The target was an ABM domain-containing protein, with this sequence: MITEIATLRIDSAKSAEFEAAVAAAATYFKADAGCHGMSLEKVIEDPGVYNLRVLWETVEAHTVGFRGSDNFQQWRALAGPFFIEPPKVVHCETVGNYF

The starting binder was a nanobody (VHH): EVQLAESGGGLVEPGGSLRLSCAASGRISDYDQLGWGRQAPGKQRELVATILDNGITAYVDSVKGRFTISRDNAKNTVYLQMNSLKPEDTAVYYCNADSFFLPKSEGESWGQGTQVTVSS

Backbone model:
Amino acid sequence: MITEIATLRIDSAKSAEFEAAVAAAATYFKADAGCHGMSLEKVIEDPGVYNLRVLWETVEAHTVGFRGSDNFQQWRALAGPFFIEPPKVVHCETVGNYF
Amino acid sequence: EVQLAESGGGLVEPGGSLRLSCAASGRISDYDQLGWGRQAPGKQRELVATILDNGITAYVDSVKGRFTISRDNAKNTVYLQMNSLKPEDTAVYYCNADSFFLPKSEGESWGQGTQVTVSS
Repeated sequence: MITEIATLRIDSAKSAEFEAAVAAAATYFKADAGCHGMSLEKVIEDPGVYNLRVLWETVEAHTVGFRGSDNFQQWRALAGPFFIEPPKVVHCETVGNYF
Repeated sequence: EVQLAESGGGLVEPGGSLRLSCAASGRISDYDQLGWGRQAPGKQRELVATILDNGITAYVDSVKGRFTISRDNAKNTVYLQMNSLKPEDTAVYYCNADSFFLPKSEGESWGQGTQVTVSS
């Protein structure tokens, strides 16, 4: 299990519409066999910035499996129009669960 | 929109190696993801290897440990080193570039393909 963290920047005036679009897109992540969780965090210190957190079995489940699928294209069609700059993506492994 | 041209395909015996090259008409550093896909006879095209703009590579299980994707930004070229080739690797191989910031029709590009045939 690894965590994708995608930092997304949008026009903060469209936050409600963006959040609705992400919620509508959740079904496409849930339908992917390699995906085990998805959440959206709004950055308090910088309105218009969000972190999308997605649990993947592996990096290739994300970058080859999901990104090569029709489900990804549906996500892109819903959320992509809101982005005002390219998303920043990293993949993380858990080194500890402390409480 | 970038144009992609693959080369290096051919006929090779099982266990052999090939190196595919993909020449791009524009800067490959402008794309979020570069990759190689393949389409076997009667099957849909599938991505088999990816490299992100941050250098992270990923592979499907069927090629992991045998195929290596790389890039040379100065030459605007993407490579696929294919070792230990098997008959099931026979396919047309396509170079892929995608900028996910843009809609699919504008951000995704595929080349015309190069044939790889693994046969004794």

Residues are numbered sequentially along each chain, not by an antibody scheme. The site was largely helical, running from target Val59, Glu60, Thr63 and Val64 through Arg67 and Gly68 to Phe72, Gln73, Trp75, Arg76 and Gly80. Beside these lay a mostly nonpolar loop, Phe83 to Pro87, and the strand residue Val89. In the starting complex, the binder's CDR2 and nearby framework covered the target from Val59 to Val64, CDR1 met target Arg67, and CDR3 reached across target Arg76 to the loop. All structures and effects on binding described here were computed, and none was measured.

The Tyr59Asn/Phe101Leu mutant ranked lower than the starting design. In CDR3, binder Phe101 had rested against target Phe83, Ile84, Glu85 and Pro86, and the smaller leucine no longer reached Ile84. Binder position 59, in CDR2, only grazed the target with either side chain. Poorer coverage of the loop was a plausible cause, although the two changes were not separated.

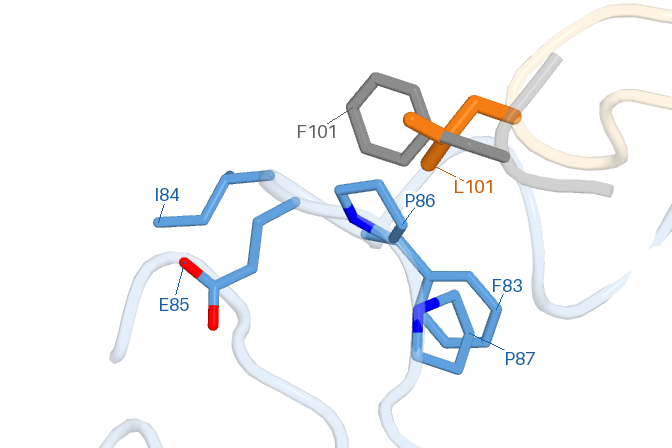
Binder Phe101Leu is shown beside target Phe83 to Pro87, with the old side chain in gray, the new one in orange and target residues in blue. Here and below, any dashes link polar atoms that lie close in one sampled model; the text counts only contacts that most of the models share.

Tyr59Phe/Phe100Glu had a higher predicted affinity than the starting design. Binder Phe100, in CDR3, had lain against target Phe72 and Arg76. Glutamate gave up the packing with Arg76, kept that with Phe72 and added a hydrogen bond to target Trp75. A carboxylate can accept a bond from the indole NH, and its charge may also have suited a surface bearing two arginines. Binder position 59 stayed at the margin after losing its hydroxyl. Both changes were carried forward.

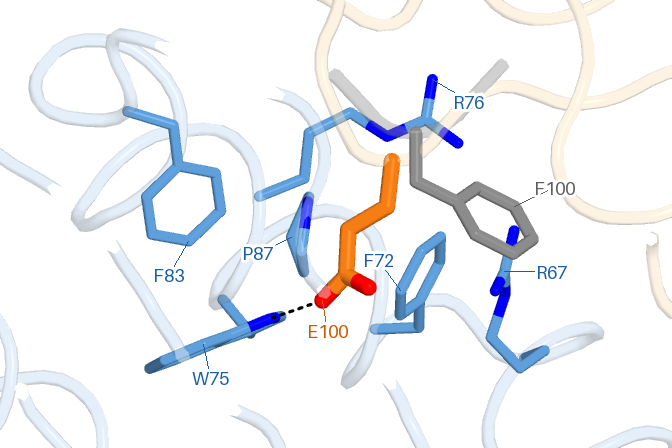
Binder Phe100Glu is shown among target residues including Arg67, Phe72, Trp75 and Arg76.

Gln33Leu ranked higher than the best design so far and was kept. In CDR1, the binder's glutamine had hydrogen-bonded to the backbone of target Thr63 and leaned on Thr63 and Arg67. Leucine retained only the contact with Arg67, while binder Ile56 gained packing against target Val59 and His91. Leucine may have matched the hydrocarbon stem of the arginine better. An interfacial hydrogen bond can be worth little, because its partners must first give up their bonds to water.

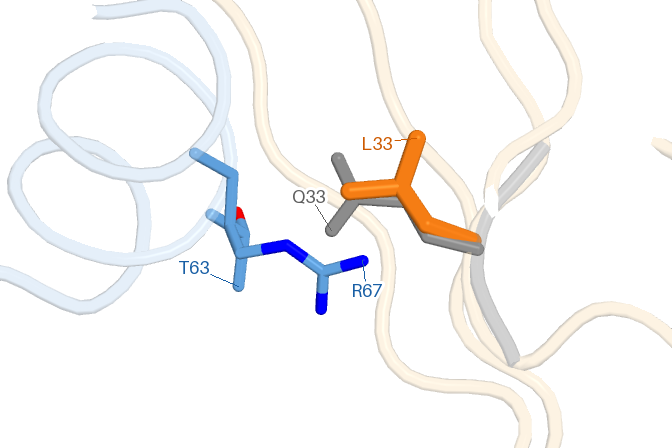
Binder Gln33Leu is shown with target Thr63 and Arg67.

With Ile56Arg/Ala58Tyr, both in CDR2, predicted affinity was much lower than for the best design so far. Binder Arg56 stayed against target Val59 and traded contact with His91 for a salt bridge to Glu60. Binder Ala58 had fitted against target Val59 and Glu60, whereas tyrosine lay against Glu60 and Val64. Elsewhere, binder Thr50 and Asn54 lost their hydrogen bonds to target Thr63 and Val89, and binder Leu47 left target Val64. The added bulk probably displaced this face of the nanobody.

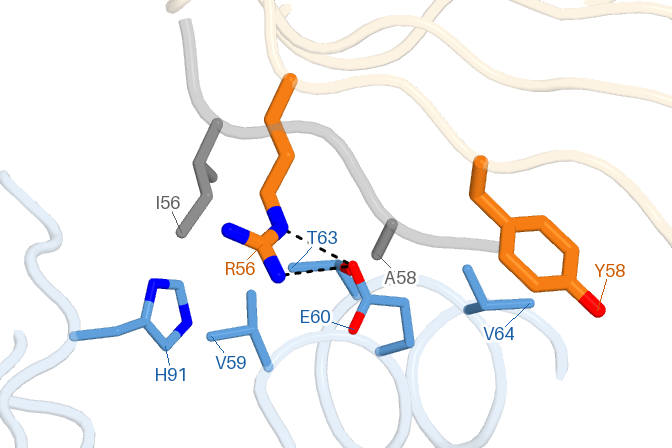
Binder Ile56Arg/Ala58Tyr is shown with target Val59, Glu60, Thr63, Val64 and His91.

Ala58Tyr alone also ranked far below the best design so far. The complex could not be modelled reliably, so no contacts could be assigned to the tyrosine. This change was thus damaging even without Ile56Arg, and the likely reason was that alanine's methyl group sat too close to target Val59 and Glu60 to leave room for a ring.

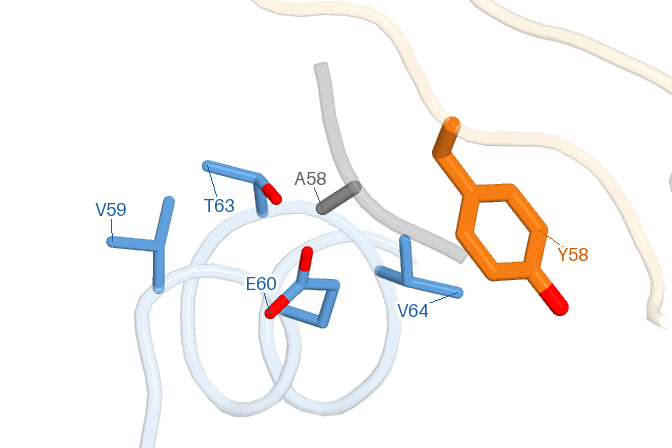
Binder Ala58Tyr is shown with target Val59, Glu60, Thr63 and Val64.

Leu33Val/Phe101Glu lowered predicted affinity sharply from that of the best design so far. Binder Val33 still touched target Arg67, but binder Glu101 missed target Ile84 and placed a negative charge against Phe83, Glu85 and Pro86. Binder Leu47 and Ile56 also lost their packing. A new salt bridge from binder Glu100 to target Arg67 and a contact from binder Val60 to target Val64 did not compensate. A carboxylate probably suited the nonpolar, partly acidic loop poorly, though the change at position 33 may have contributed.

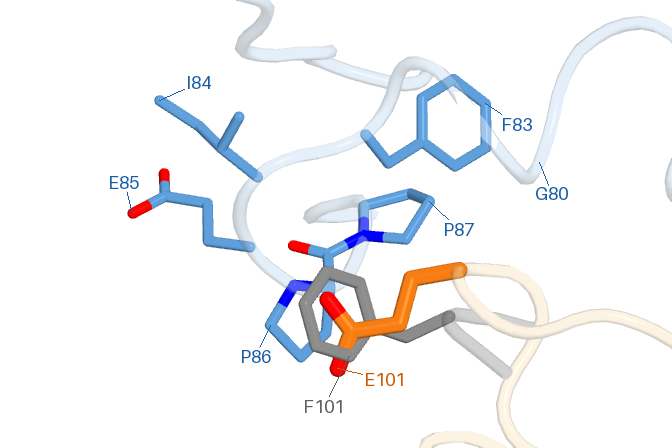
Binder Phe101Glu is shown beside target Gly80 and Phe83 to Pro87.

The Ala58Asn/Lys104Phe mutant ranked much lower than the best design so far. It replaced the small binder side chain against target Val59 and Glu60, together with a CDR3 lysine that had lain along target Gln73 and Arg76. No dependable arrangement of the complex emerged. Crowding at binder position 58 would agree with the tyrosine result, but an effect of Lys104Phe could not be excluded.

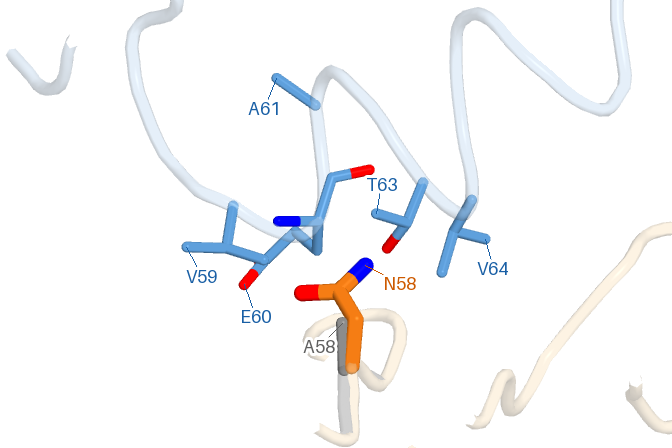
Binder Ala58Asn is laid onto the earlier design's pose, beside target Val59, Glu60, Thr63 and Val64.

For the CDR1 mutant Asp32Lys/Leu33Val, predicted affinity was far lower than for the best design so far. Both original binder residues had engaged target Arg67, Asp32 through a salt bridge and Leu33 through packing. The mutant's placement on the target was uncertain. Reversing the charge presumably turned attraction into repulsion, while the shorter valine may have added to the loss.

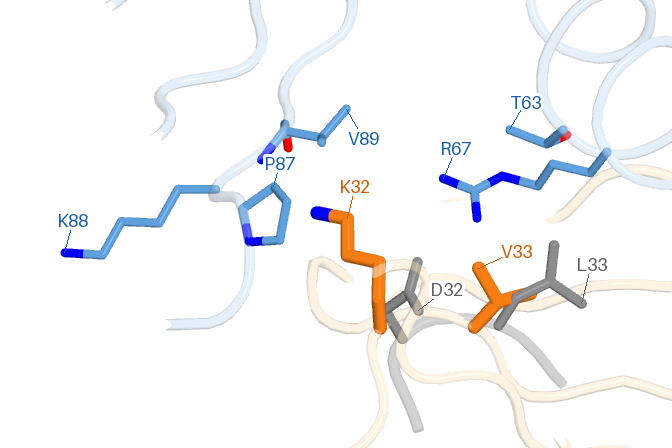
Binder Asp32Lys/Leu33Val is shown with target Thr63, Arg67 and Pro87 to Val89.

Asp98Lys/Phe101Ile, in CDR3, ranked far lower than the best design so far. Binder Asp98 had formed salt bridges with both target Arg67 and Arg76, whereas lysine merely brushed Arg67 and Gly68. Binder Ile101 lost nearly all the loop contact that phenylalanine had made. Packing shifted elsewhere too, with gains for binder Leu33 and Glu100 and losses for Thr50 and Ile56. Either the charge reversal or the missing ring could have accounted for the result.

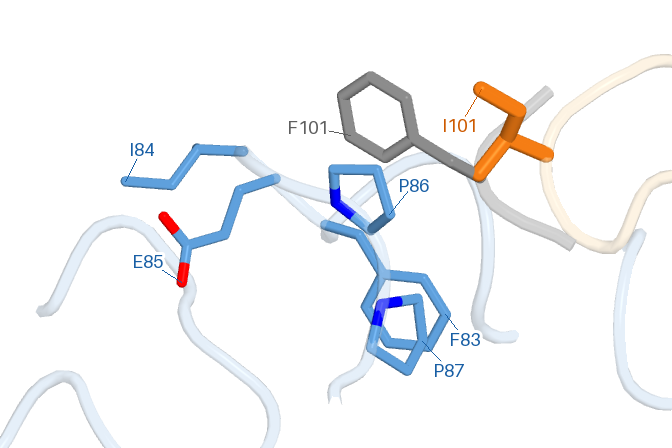
Binder Phe101Ile is shown beside target Phe83 to Pro87.

Leu52Thr/Ser99Leu gave a higher predicted affinity, and this mutant became the best design so far. In CDR2, binder Leu52 had pressed against target Thr63, which threonine scarcely reached. In CDR3, binder Ser99 had only skimmed target Arg76, whereas Leu99 hydrogen-bonded to it through the binder's backbone. Binder Ile56 lost its packing against target Val59 and His91, which was evidently dispensable. Leucine may have favored a useful CDR3 conformation, but the gain could not be assigned to either change alone.

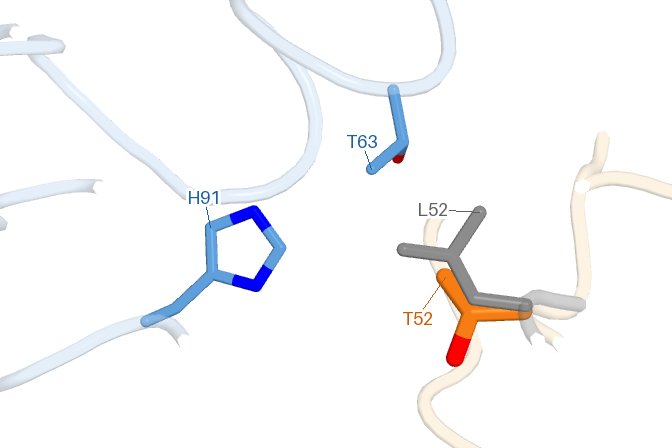
Binder Leu52Thr is shown with target Thr63 and His91.

Leu99Gly/Glu108Asp ranked much lower than the best design so far. The local contacts did not explain this: binder Gly99 kept the backbone bond to target Arg76, and binder Asp108 remained, like glutamate, at the fringe of target Gln73 and Arg76. Farther away, binder Asn54 lost its hydrogen bond to the backbone of target Val89. Glycine's flexibility or aspartate's shorter reach may have altered how CDR3 sat.

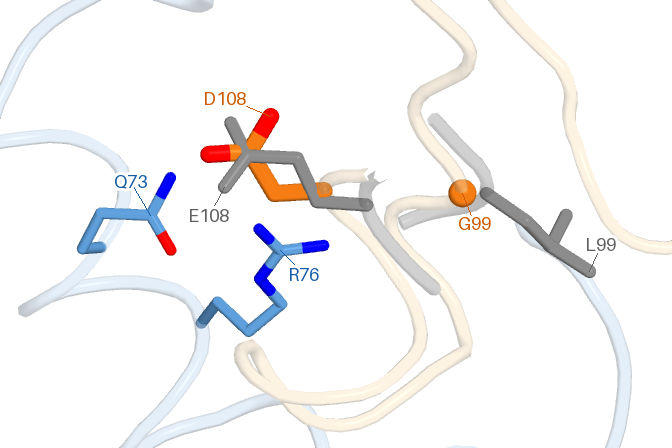
Binder Leu99Gly/Glu108Asp is shown with target Gln73 and Arg76.

With Asp98Ser/Pro103Ala, predicted affinity was lower than for the best design so far. Binder Ser98 offered a hydrogen bond to target Arg67 in place of the salt bridges to Arg67 and Arg76. Binder Ala103 lost proline's faint contact with target Arg76, and binder Lys104 came away from target Gln73. A neutral hydroxyl was probably only a partial substitute for the carboxylate, and removing proline may also have loosened CDR3.

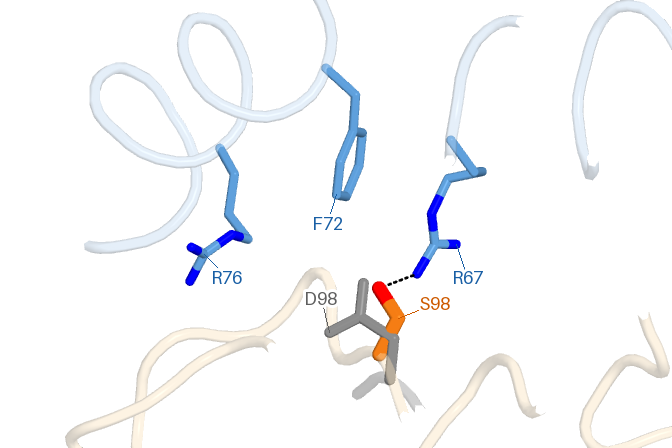
Binder Asp98Ser is shown with target Arg67, Phe72 and Arg76.

The Leu33Ile/Phe101Tyr mutant ranked below the best design so far. Binder Ile33 kept contact with target Arg67 and added Thr63, binder Tyr101 covered the same loop residues as phenylalanine, and binder Glu100 gained a backbone hydrogen bond to target Arg76. The contacts therefore gave no reason for the decline. Isoleucine's branching near the backbone or partial burial of the tyrosine hydroxyl might have carried a cost.

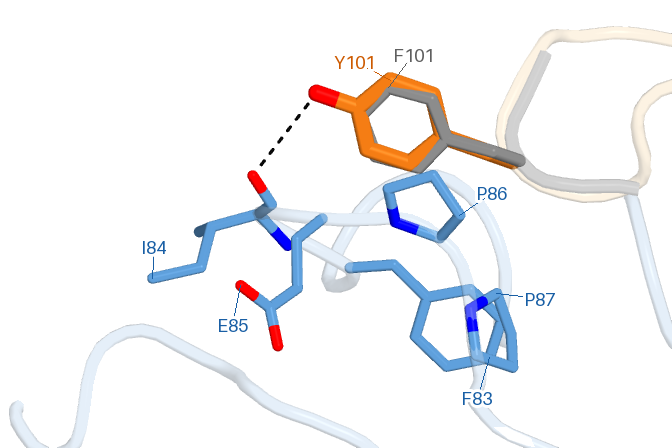
Binder Phe101Tyr is shown beside target Phe83 to Pro87.

Asp98Phe/Leu102Arg had a far lower predicted affinity than the best design so far. Binder Asp98 had paired with target Arg67 and Arg76, and the backbone of binder Leu102 had bonded to the latter. The mutant yielded no trustworthy model of the complex. Removing a negative charge while adding a positive one probably left CDR3 poorly matched to these arginines.

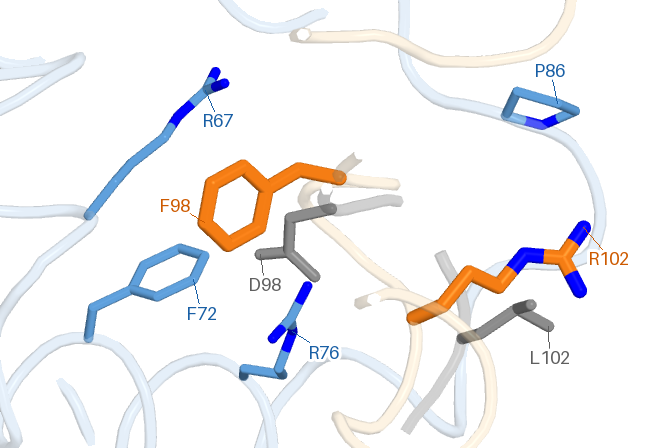
Binder Asp98Phe/Leu102Arg is shown with target Arg67, Phe72, Arg76 and Pro86.

Pro103Leu/Glu108Asp ranked far below the best design so far. Neither original binder residue had more than a glancing contact with the target; Leu103 made no lasting one, and Asp108 only grazed target Arg76. Yet binder Leu102 lost its backbone bond to that arginine, and binder Lys104 and Leu47 parted from target Gln73 and Val64, respectively. One or both of the replaced residues may have served to hold CDR3 in shape.

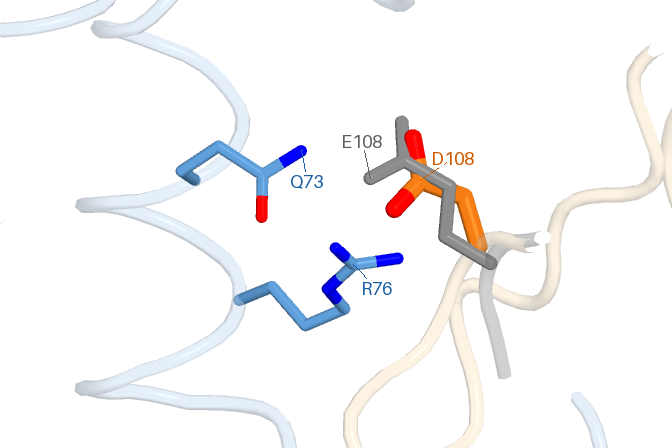
Binder Glu108Asp is shown with target Gln73 and Arg76.

Phe59Tyr, which restored the starting residue, left predicted affinity essentially unchanged, and the best design so far kept phenylalanine. Either ring made only slight contact with target Glu60 and Val64. Since the hydroxyl mattered so little, the earlier gain from Tyr59Phe/Phe100Glu most likely came from the glutamate.

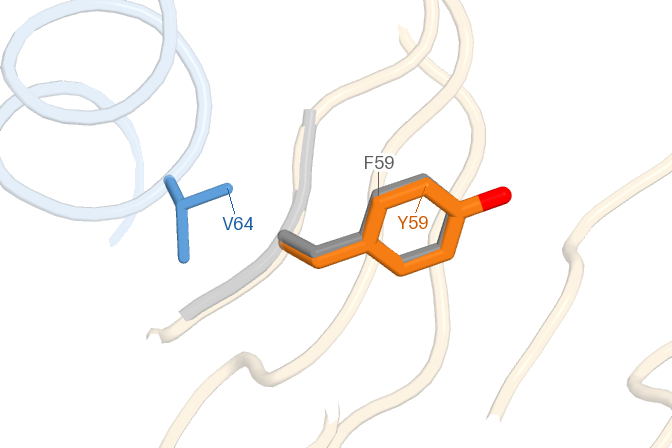
Binder Phe59Tyr is shown with target Val64.

Phe59Leu ranked about level with the best design so far and was not adopted. Leucine brushed target Glu60 and Val64 just as phenylalanine had, suggesting that this peripheral binder position did not need an aromatic ring.

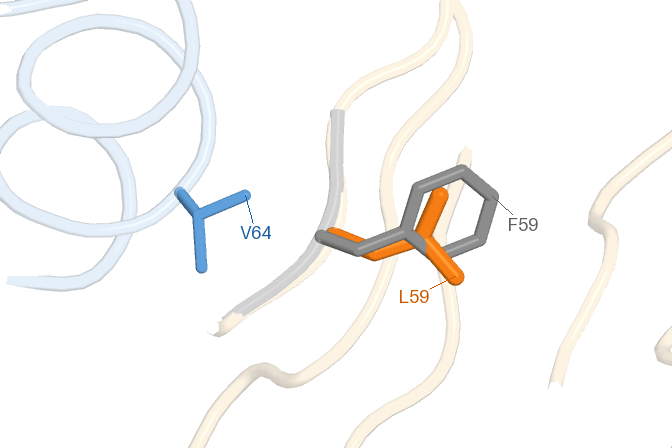
Binder Phe59Leu is shown with target Val64.

For Gly107Arg, predicted affinity was much lower than for the best design so far. The binder's glycine, in CDR3, had hardly met target Arg76, whereas the new arginine lay against it and brought two positive charges together. Repulsion probably outweighed the added packing, although the loop may also have needed glycine's backbone freedom.

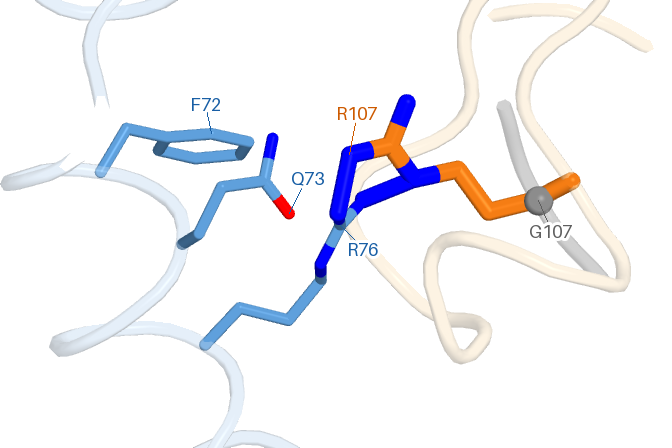
Binder Gly107Arg is shown with target Phe72, Gln73 and Arg76.

Leu99Arg ranked about the same as the best design so far, which retained leucine. The binder's backbone hydrogen bond to target Arg76 persisted. Because position 99 engaged the target through its main chain, it could apparently carry even a positive side chain without the close approach of like charges seen at position 107.

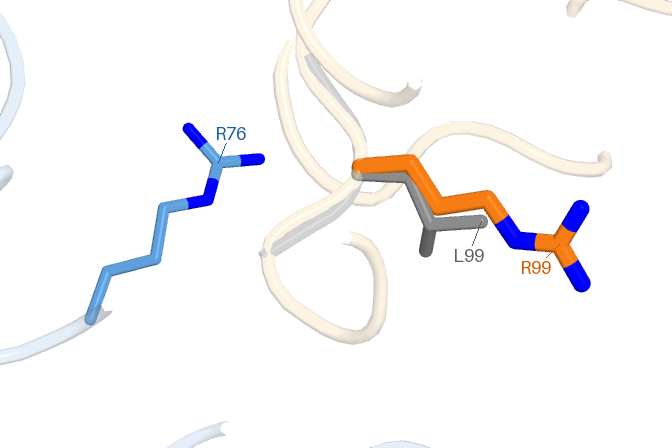
Binder Leu99Arg is shown with target Arg76.

The best design overall carried Gln33Leu/Leu52Thr/Tyr59Phe/Ser99Leu/Phe100Glu. It ranked far higher than the starting nanobody, and its interface was predicted with confidence. Its sequence was: EVQLAESGGGLVEPGGSLRLSCAASGRISDYDLLGWGRQAPGKQRELVATITDNGITAFVDSVKGRFTISRDNAKNTVYLQMNSLKPEDTAVYYCNADLEFLPKSEGESWGQGTQVTVSS

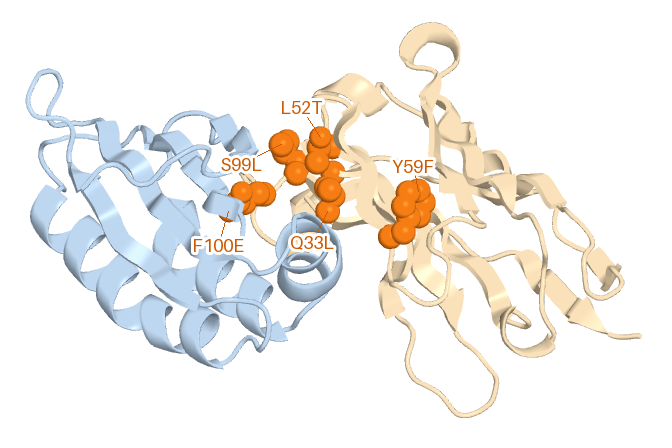
The whole final complex is shown with the target in pale blue, the binder in pale orange and the side chains that differ from the start as orange spheres.

Against this target, the predictions favored a binder that met Arg67 and Arg76 with negative charge and backbone hydrogen bonds. Binder Asp98 bridged both arginines, binder Asp32 paired with target Arg67, and the main chain at binder positions 99 and 102 held target Arg76. They also favored binder Glu100 beside target Phe72 and Trp75, binder Leu33 against target Arg67, and binder Phe101 across the target loop from Phe83 to Pro86. Every mutant that replaced binder Asp98 or Phe101 ranked lower, although each carried a second change.

At the other end of the site, the predictions favored a small residue, alanine, at binder position 58. Around it, binder Thr50 and Asn54 supplied hydrogen bonds to target Thr63 and Val89, binder Leu47 covered target Val64 and Gly68, and binder Lys64 paired with target Glu60. Binder position 59 accepted phenylalanine, tyrosine or leucine, and position 99 accepted leucine or arginine. The binder changes to avoid were bulk at 58 and arginine at 107 and, on the less certain evidence of paired changes, positive charge at 32, 98 or 102 and replacement of Pro103 or Glu108.